Side-chain swaps in a minibinder against the DAGKc domain of sll0036

The target was the DAGKc domain of sll0036, an uncharacterized protein from Synechocystis sp. Its site combined exposed strands with neighbouring helices and loops.

Target sequence: GHLIFNPVAGQGNVERELDLIKEHLQSEINLKITFTSAEVNVTDQAKEIVKRIKQANEQSDGEGDSFIIASGGDGTVSGVAAALVNTGIPLGIIPRGTANAFSVALGIPTQIPGACQTINRGITKVVDTALCNDIP

Starting sequence of the 84-residue minibinder: QIESDFDRDYSKNRLRVFVPESFRAPNTTYEDVLRALNIDLSKLKDGESYSFANAKLGFALDFEVKDGKLVNGLLILPNPDRLQ

Predicted complex (target, then binder):
Amino acid sequence: GHLIFNPVAGQGNVERELDLIKEHLQSEINLKITFTSAEVNVTDQAKEIVKRIKQANEQSDGEGDSFIIASGGDGTVSGVAAALVNTGIPLGIIPRGTANAFSVALGIPTQIPGACQTINRGITKVVDTALCNDIP
Amino acid sequence: QIESDFDRDYSKNRLRVFVPESFRAPNTTYEDVLRALNIDLSKLKDGESYSFANAKLGFALDFEVKDGKLVNGLLILPNPDRLQ
């Protein structure tokens, strides 16, 4: 699995939040962590990870069931989600913002342990989306 | 006006998401979402991001305002008619 983590979200103790995520995700999940920043578009970061997952799947020895976790506020979740639309790659959400709109809509717990347990259980659903990348 | 800024054929844009075992998609239409959204466009500030959610209707919307336009917007709307 891949974790896209916004280090400025949450309570500002990045090390403790990452430790809690690693503690509560199943040990079988090997995380590759990418940090967001103000200088890099989060959707572009997610798209690069999608490319790597697709390349690995085409080589037949890759892990064909990789997924991407977005951990941050709604902007981080939205940006990662936009990159995953129509890819079939599951999105995991570990909310760390204030409103956490996407977690509220999907019933995902807003505490790190509960959000991790949602991912551990491995139940996914397909939701309809609408995108706005440019406006007339 | 919000409606015109998003791809209306949302049935073609699909996202797979980890959800709780207890999650049930409400039978919510796009028109239900529009009716529930009460966004005053004149109050949106350039350079700001906005998030809206409705747990009962099961939708979430996030977007940024830049140069007087909505950008980087995403609406999710679970549909109970989707087969997994």

The binder's first strand made backbone hydrogen bonds with target Asn86, Leu91, Lys125, Val127 and Thr129, and its fifth strand with target Asp128, Ala130 and Cys132. Its second and third strands faced the target helices bearing Asp74, Ser78 and Phe102. All structures and effects on binding were computed, not measured. Each mutant was built from, and compared with, the best design so far, called the working design.

1. With Lys69 to Met and Leu74 to Phe, the binder was expected to bind about as tightly as before. On the fifth strand, Phe74 kept leucine's contacts with target Ser78, Phe102, Thr129 and Leu131 and added Ala81, Ala82 and Val85. Met69, on the fourth strand, rested against target Asp134. The extra packing brought no evident benefit, and neither swap was kept.

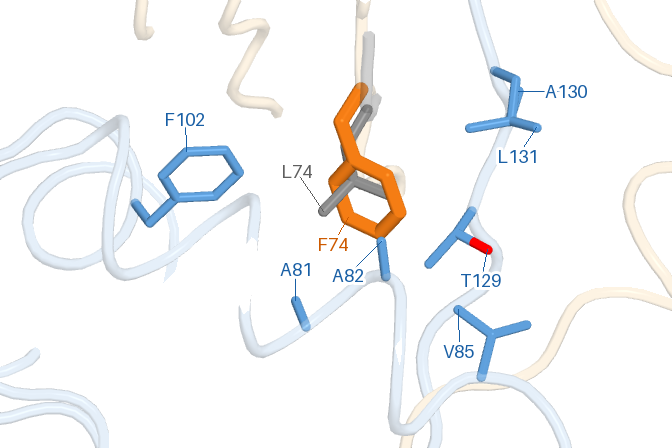
Binder Leu74 to Phe, with the old side chain gray, the new one orange and target residues, including Ala81, Ala82, Val85 and Phe102, blue. The close-ups each come from a single predicted structure, whose polar contacts are dashed; the text counts only contacts that most of the models share.

2. According to the prediction, the mutant with Asp5 to Tyr and Asn13 to Arg bound far better than the working design. Loop residue Tyr5 lay against target Cys132, which aspartate had only grazed. On the first strand, Arg13 gave up asparagine's hydrogen bond to target Asn86 but reached Leu131, while keeping the backbone bonds to Thr129. Either larger side chain may have helped by covering more surface. Both were carried forward.

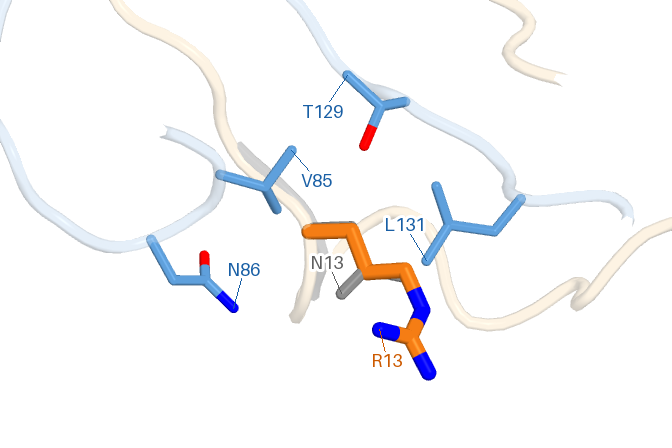
Binder Asn13 to Arg, beside target Val85, Asn86, Thr129 and Leu131.

3. The mutant with Arg13 to Asn and Glu21 to Asp showed poorer predicted binding. Asn13 recovered the hydrogen bond to target Asn86 and lost contact with Leu131. Loop residue Asp21 stayed against target Ile123 and formed a salt bridge with Arg121, while binder Arg14 lost one with target Asp128. The new polar bonds apparently did not offset the losses, though neither swap could be blamed alone. Both were discarded.

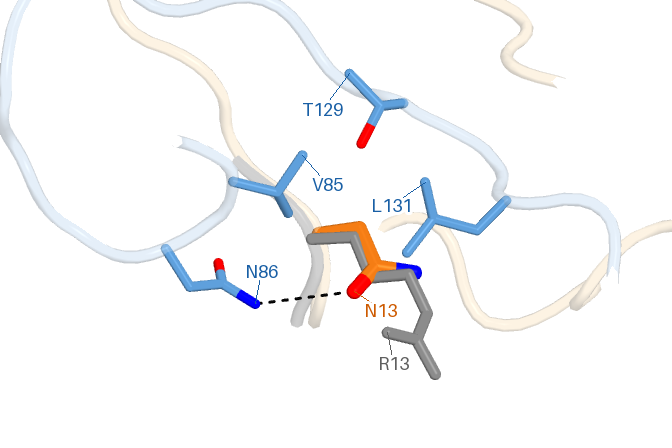
Binder Arg13 to Asn, beside target Val85, Asn86, Thr129 and Leu131.

4. Carrying Leu74 to Gln and Leu75 to Met, the binder was impaired in modelled binding. Gln74 hydrogen-bonded to target Ser78 but no longer met Phe102. Met75 retained the backbone bond to target Ala130 without leucine's packing there. A polar amide may have suited the largely nonpolar surroundings of position 74 poorly, although the second swap could also have contributed. Neither was kept.

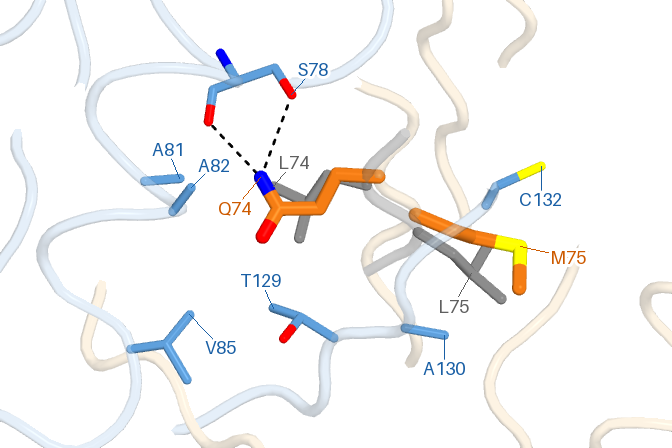
Binder Leu74 to Gln and Leu75 to Met, near target Ser78, Ala82, Thr129 and Ala130.

5. Introducing Ser51 to Phe and Leu70 to Val was predicted to lower binding greatly. On the second strand, Ser51 had hydrogen-bonded to target Asp74, whereas phenylalanine could only lie against it. The shorter Val70 nearly lost touch with target Cys132. Covering a carboxylate while removing its partner was plausibly costly, but the two effects were not separated. The working design stood.

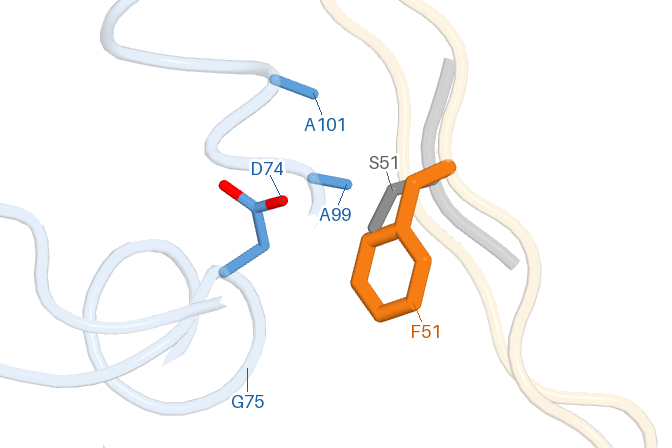
Binder Ser51 to Phe, with target Asp74, Gly75, Ala99 and Ala101.

6. With Asp62 to Phe, the binder was expected to bind more tightly. This third-strand aspartate had placed its negative charge close to target Asp74. Phenylalanine kept the contacts with target Asp74, Ser78 and Phe102 and added Gly75. Relief of repulsion, perhaps aided by the ring's packing, was the likely explanation. The swap entered the working design.

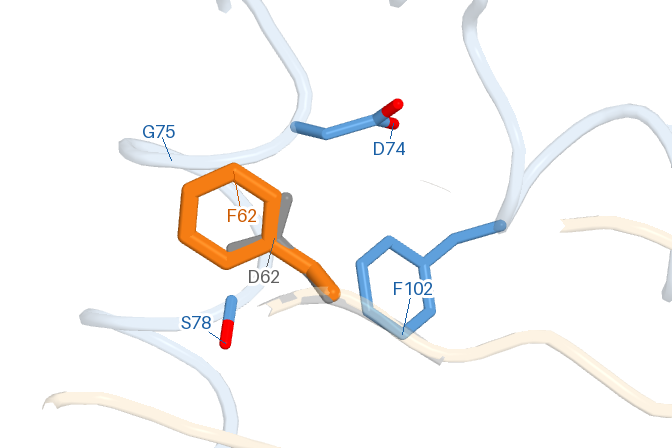
Binder Asp62 to Phe, with target Asp74, Gly75, Ser78 and Phe102.

7. According to the prediction, the mutant with Arg16 to Trp and Phe23 to Asp bound worse than the working design. On the first strand, Trp16 kept the backbone bond to target Leu91 but exchanged Pro90 and the hydrogen-bonded Thr124 for Asn86, Gly88 and Val126. Loop residue Phe23 had covered target Leu106 and Lys125, whereas aspartate made no lasting contact. Losing that nonpolar cover may have contributed. Both swaps were dropped.

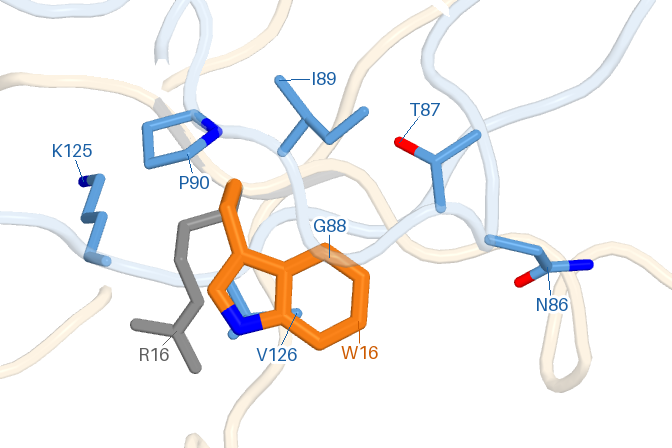
Binder Arg16 to Trp, near target Asn86, Gly88, Pro90 and Val126.

8. The Phe62 to His mutant showed essentially unchanged predicted binding. Histidine touched the same target residues, Asp74, Gly75, Ser78 and Phe102. This suggested that a ring without negative charge sufficed here, even a fairly polar one. The working design retained Phe62.

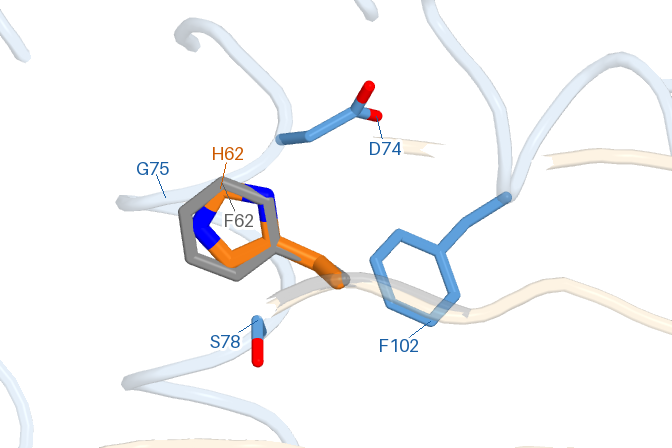
Binder Phe62 to His, with target Asp74, Gly75, Ser78 and Phe102.

9. Carrying Phe62 to His and Leu70 to Pro, the binder was about unchanged in computed binding. His62 again reproduced the phenylalanine contacts, and Pro70 lay against target Cys132 as leucine had. Proline often disrupts strands, but this fourth-strand position appeared to tolerate it. Neither swap was adopted.

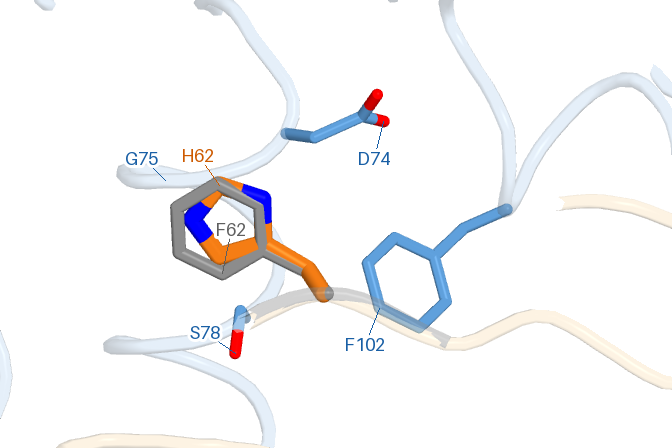
Binder Phe62 to His in the double mutant, beside target Asp74, Gly75, Ser78 and Phe102.

10. Introducing Leu74 to Met was predicted to lower binding. Methionine kept target Phe102 and Thr129 and reached Ala81, Ala82 and Leu131, but left Ser78. Binder Asp7 also lost its backbone bond to target Leu131. Those losses, or the cost of ordering a flexible side chain, may have outweighed the wider reach. Leu74 stayed in the binder.

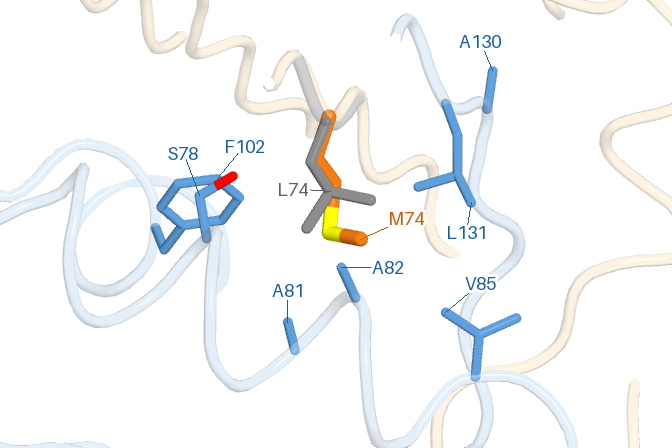
Binder Leu74 to Met, among target Ser78, Ala81, Ala82, Phe102 and Leu131.

11. With Ser11 to Gly and Phe23 to Tyr, the binder was expected to bind more tightly. Tyr23 covered target Leu106 and Lys125 just as phenylalanine had. Gly11, in the loop before the first strand, merely brushed target Asp128 and Thr129, where serine had made no stable contact. The contacts did not explain the gain. Both swaps were carried forward.

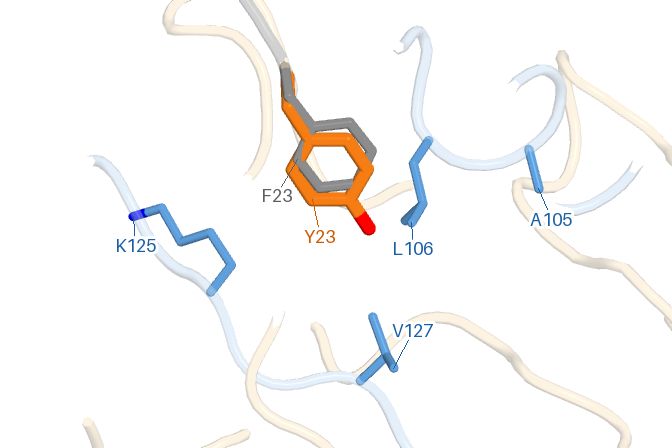
Binder Phe23 to Tyr, beside target Ala105, Leu106, Lys125 and Val127.

12. According to the prediction, the Ala60 to Leu mutant bound worse than the working design. On the third strand, leucine added target Ala105 to alanine's contacts with Ala101 and Phe102. However, binder Phe62 parted from target Phe102, binder Val17 from target Leu106, and binder Leu15 from target Leu91. The added bulk probably disturbed a close fit, and alanine was retained.

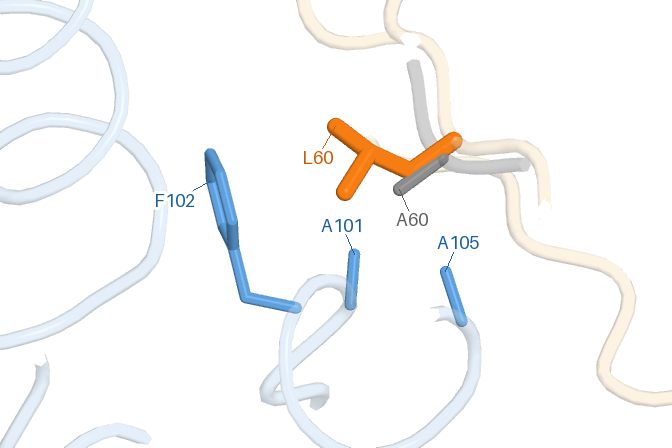
Binder Ala60 to Leu, with target Ala101, Phe102 and Ala105.

13. The Arg82 to Leu mutant showed about the same modelled binding. Arg82, in the binder's terminal loop, had touched target Val126, while leucine found no consistent partner. That contact therefore seemed to matter little. The swap was not kept.

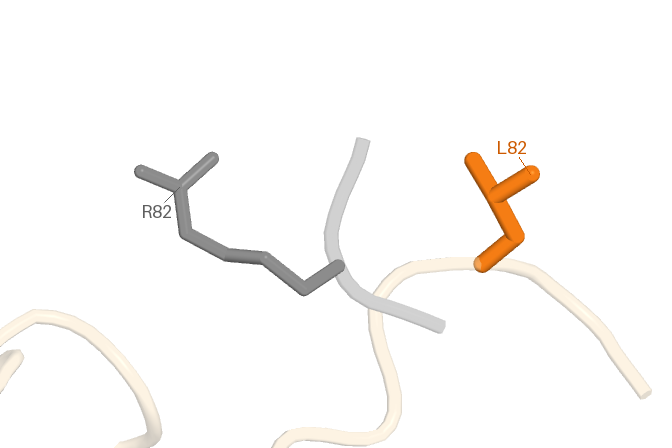
Binder Arg82 to Leu, with the old binder laid onto the new pose and no target residue near enough to draw.

14. Carrying Tyr5 to Pro and Arg14 to Pro, the binder was severely impaired in predicted binding. Pro5 touched target Cys132 but lacked the backbone bond that Tyr5 by then made to target Asn133. On the first strand, Pro14 kept only part of the hydrogen bonding to target Asn86 and lost Val126. Binder Asp7 also lost its backbone bond to target Leu131. Proline's rigid backbone and missing amide hydrogen probably upset pairing at one or both positions. Both swaps were rejected.

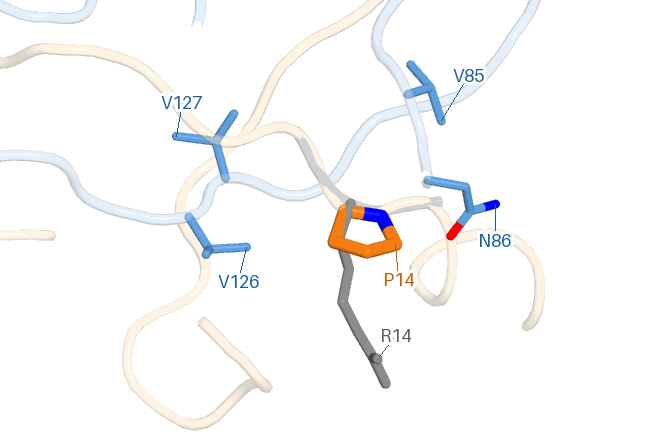
Binder Arg14 to Pro, near target Val85, Asn86, Val126 and Val127.

15. Introducing Phe62 to His and Leu70 to Pro, now alongside Gly11 and Tyr23, was predicted to leave binding essentially intact. His62 preserved the contacts with the target helices, and Pro70 the contact with target Cys132, consistent with the pair's earlier behaviour. The working design did not change.

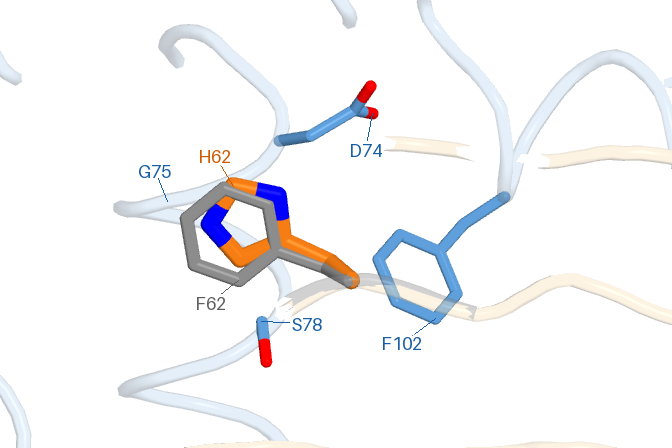
Binder Phe62 to His, facing target Asp74, Gly75, Ser78 and Phe102.

16. With Arg13 to Ser and Arg16 to Trp, the binder was expected to bind about as tightly as the working design. Ser13 lost the packing against target Val85, Thr129 and Leu131 but held the backbone bonds to Thr129. Trp16 traded target Thr124 for Asn86, Gly88 and Val126, keeping Pro90 and the backbone bond to Leu91. Unless the swaps offset each other, neither arginine was essential, which pointed toward binder Asp23 as the liability in mutant 7. Neither swap was adopted.

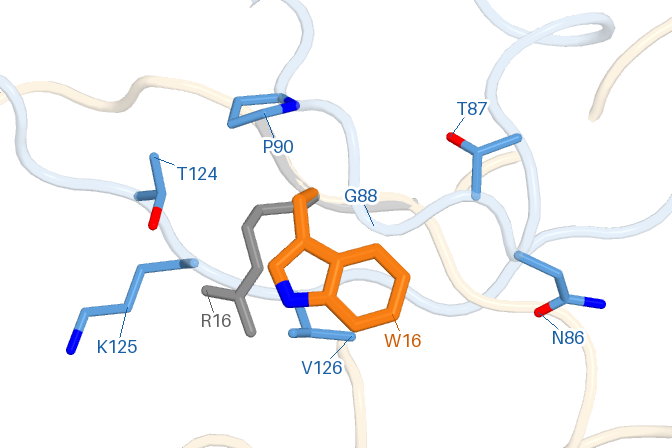
Binder Arg16 to Trp, beside target Asn86, Gly88, Pro90, Thr124 and Val126.

The best design overall was mutant 11, predicted to bind far better than the start, with a confidently modelled interface. It carried Asp5 to Tyr, Ser11 to Gly, Asn13 to Arg, Phe23 to Tyr and Asp62 to Phe.

Final sequence: QIESYFDRDYGKRRLRVFVPESYRAPNTTYEDVLRALNIDLSKLKDGESYSFANAKLGFALFFEVKDGKLVNGLLILPNPDRLQ

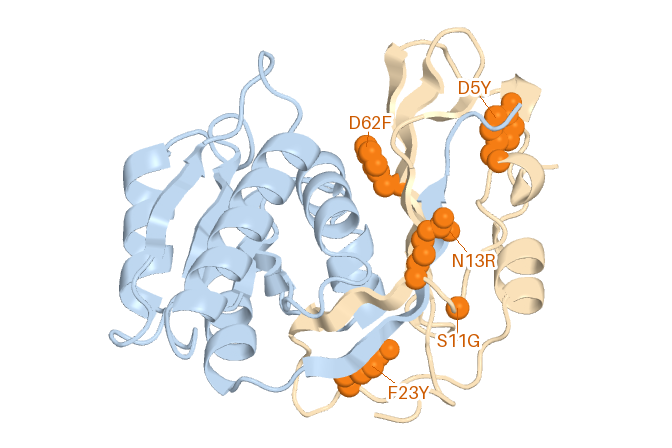
The final complex, with the target pale blue, the binder pale orange and side chains differing from the start as orange spheres.

The predictions favored a binder that preserved backbone pairing along its first and fifth strands. Nonpolar binder residues Leu15, Val17, Phe18 and Ile76 packed beside those bonds, though none was varied. Facing the target helices, the favored binder residues were a ring such as Phe or His at 62, a small Ala at 60, Leu or possibly Phe at 74, and probably a hydrogen-bonding Ser at 51. An aromatic residue at binder position 23 appeared to suit target Leu106. Binder Tyr5 with Arg13, and Gly11 with Tyr23, were supported only as pairs.

The predictions disfavored a negative charge at binder position 62, beside target Asp74, as well as Leu at 60 and Met at 74. With less certainty, because the swaps came in pairs, they also disfavored Phe51, Gln74, Asp23 and proline at 5 or 14 in the binder. Compatible charge, close fit and intact backbone bonds appeared to count for more than touching additional target residues.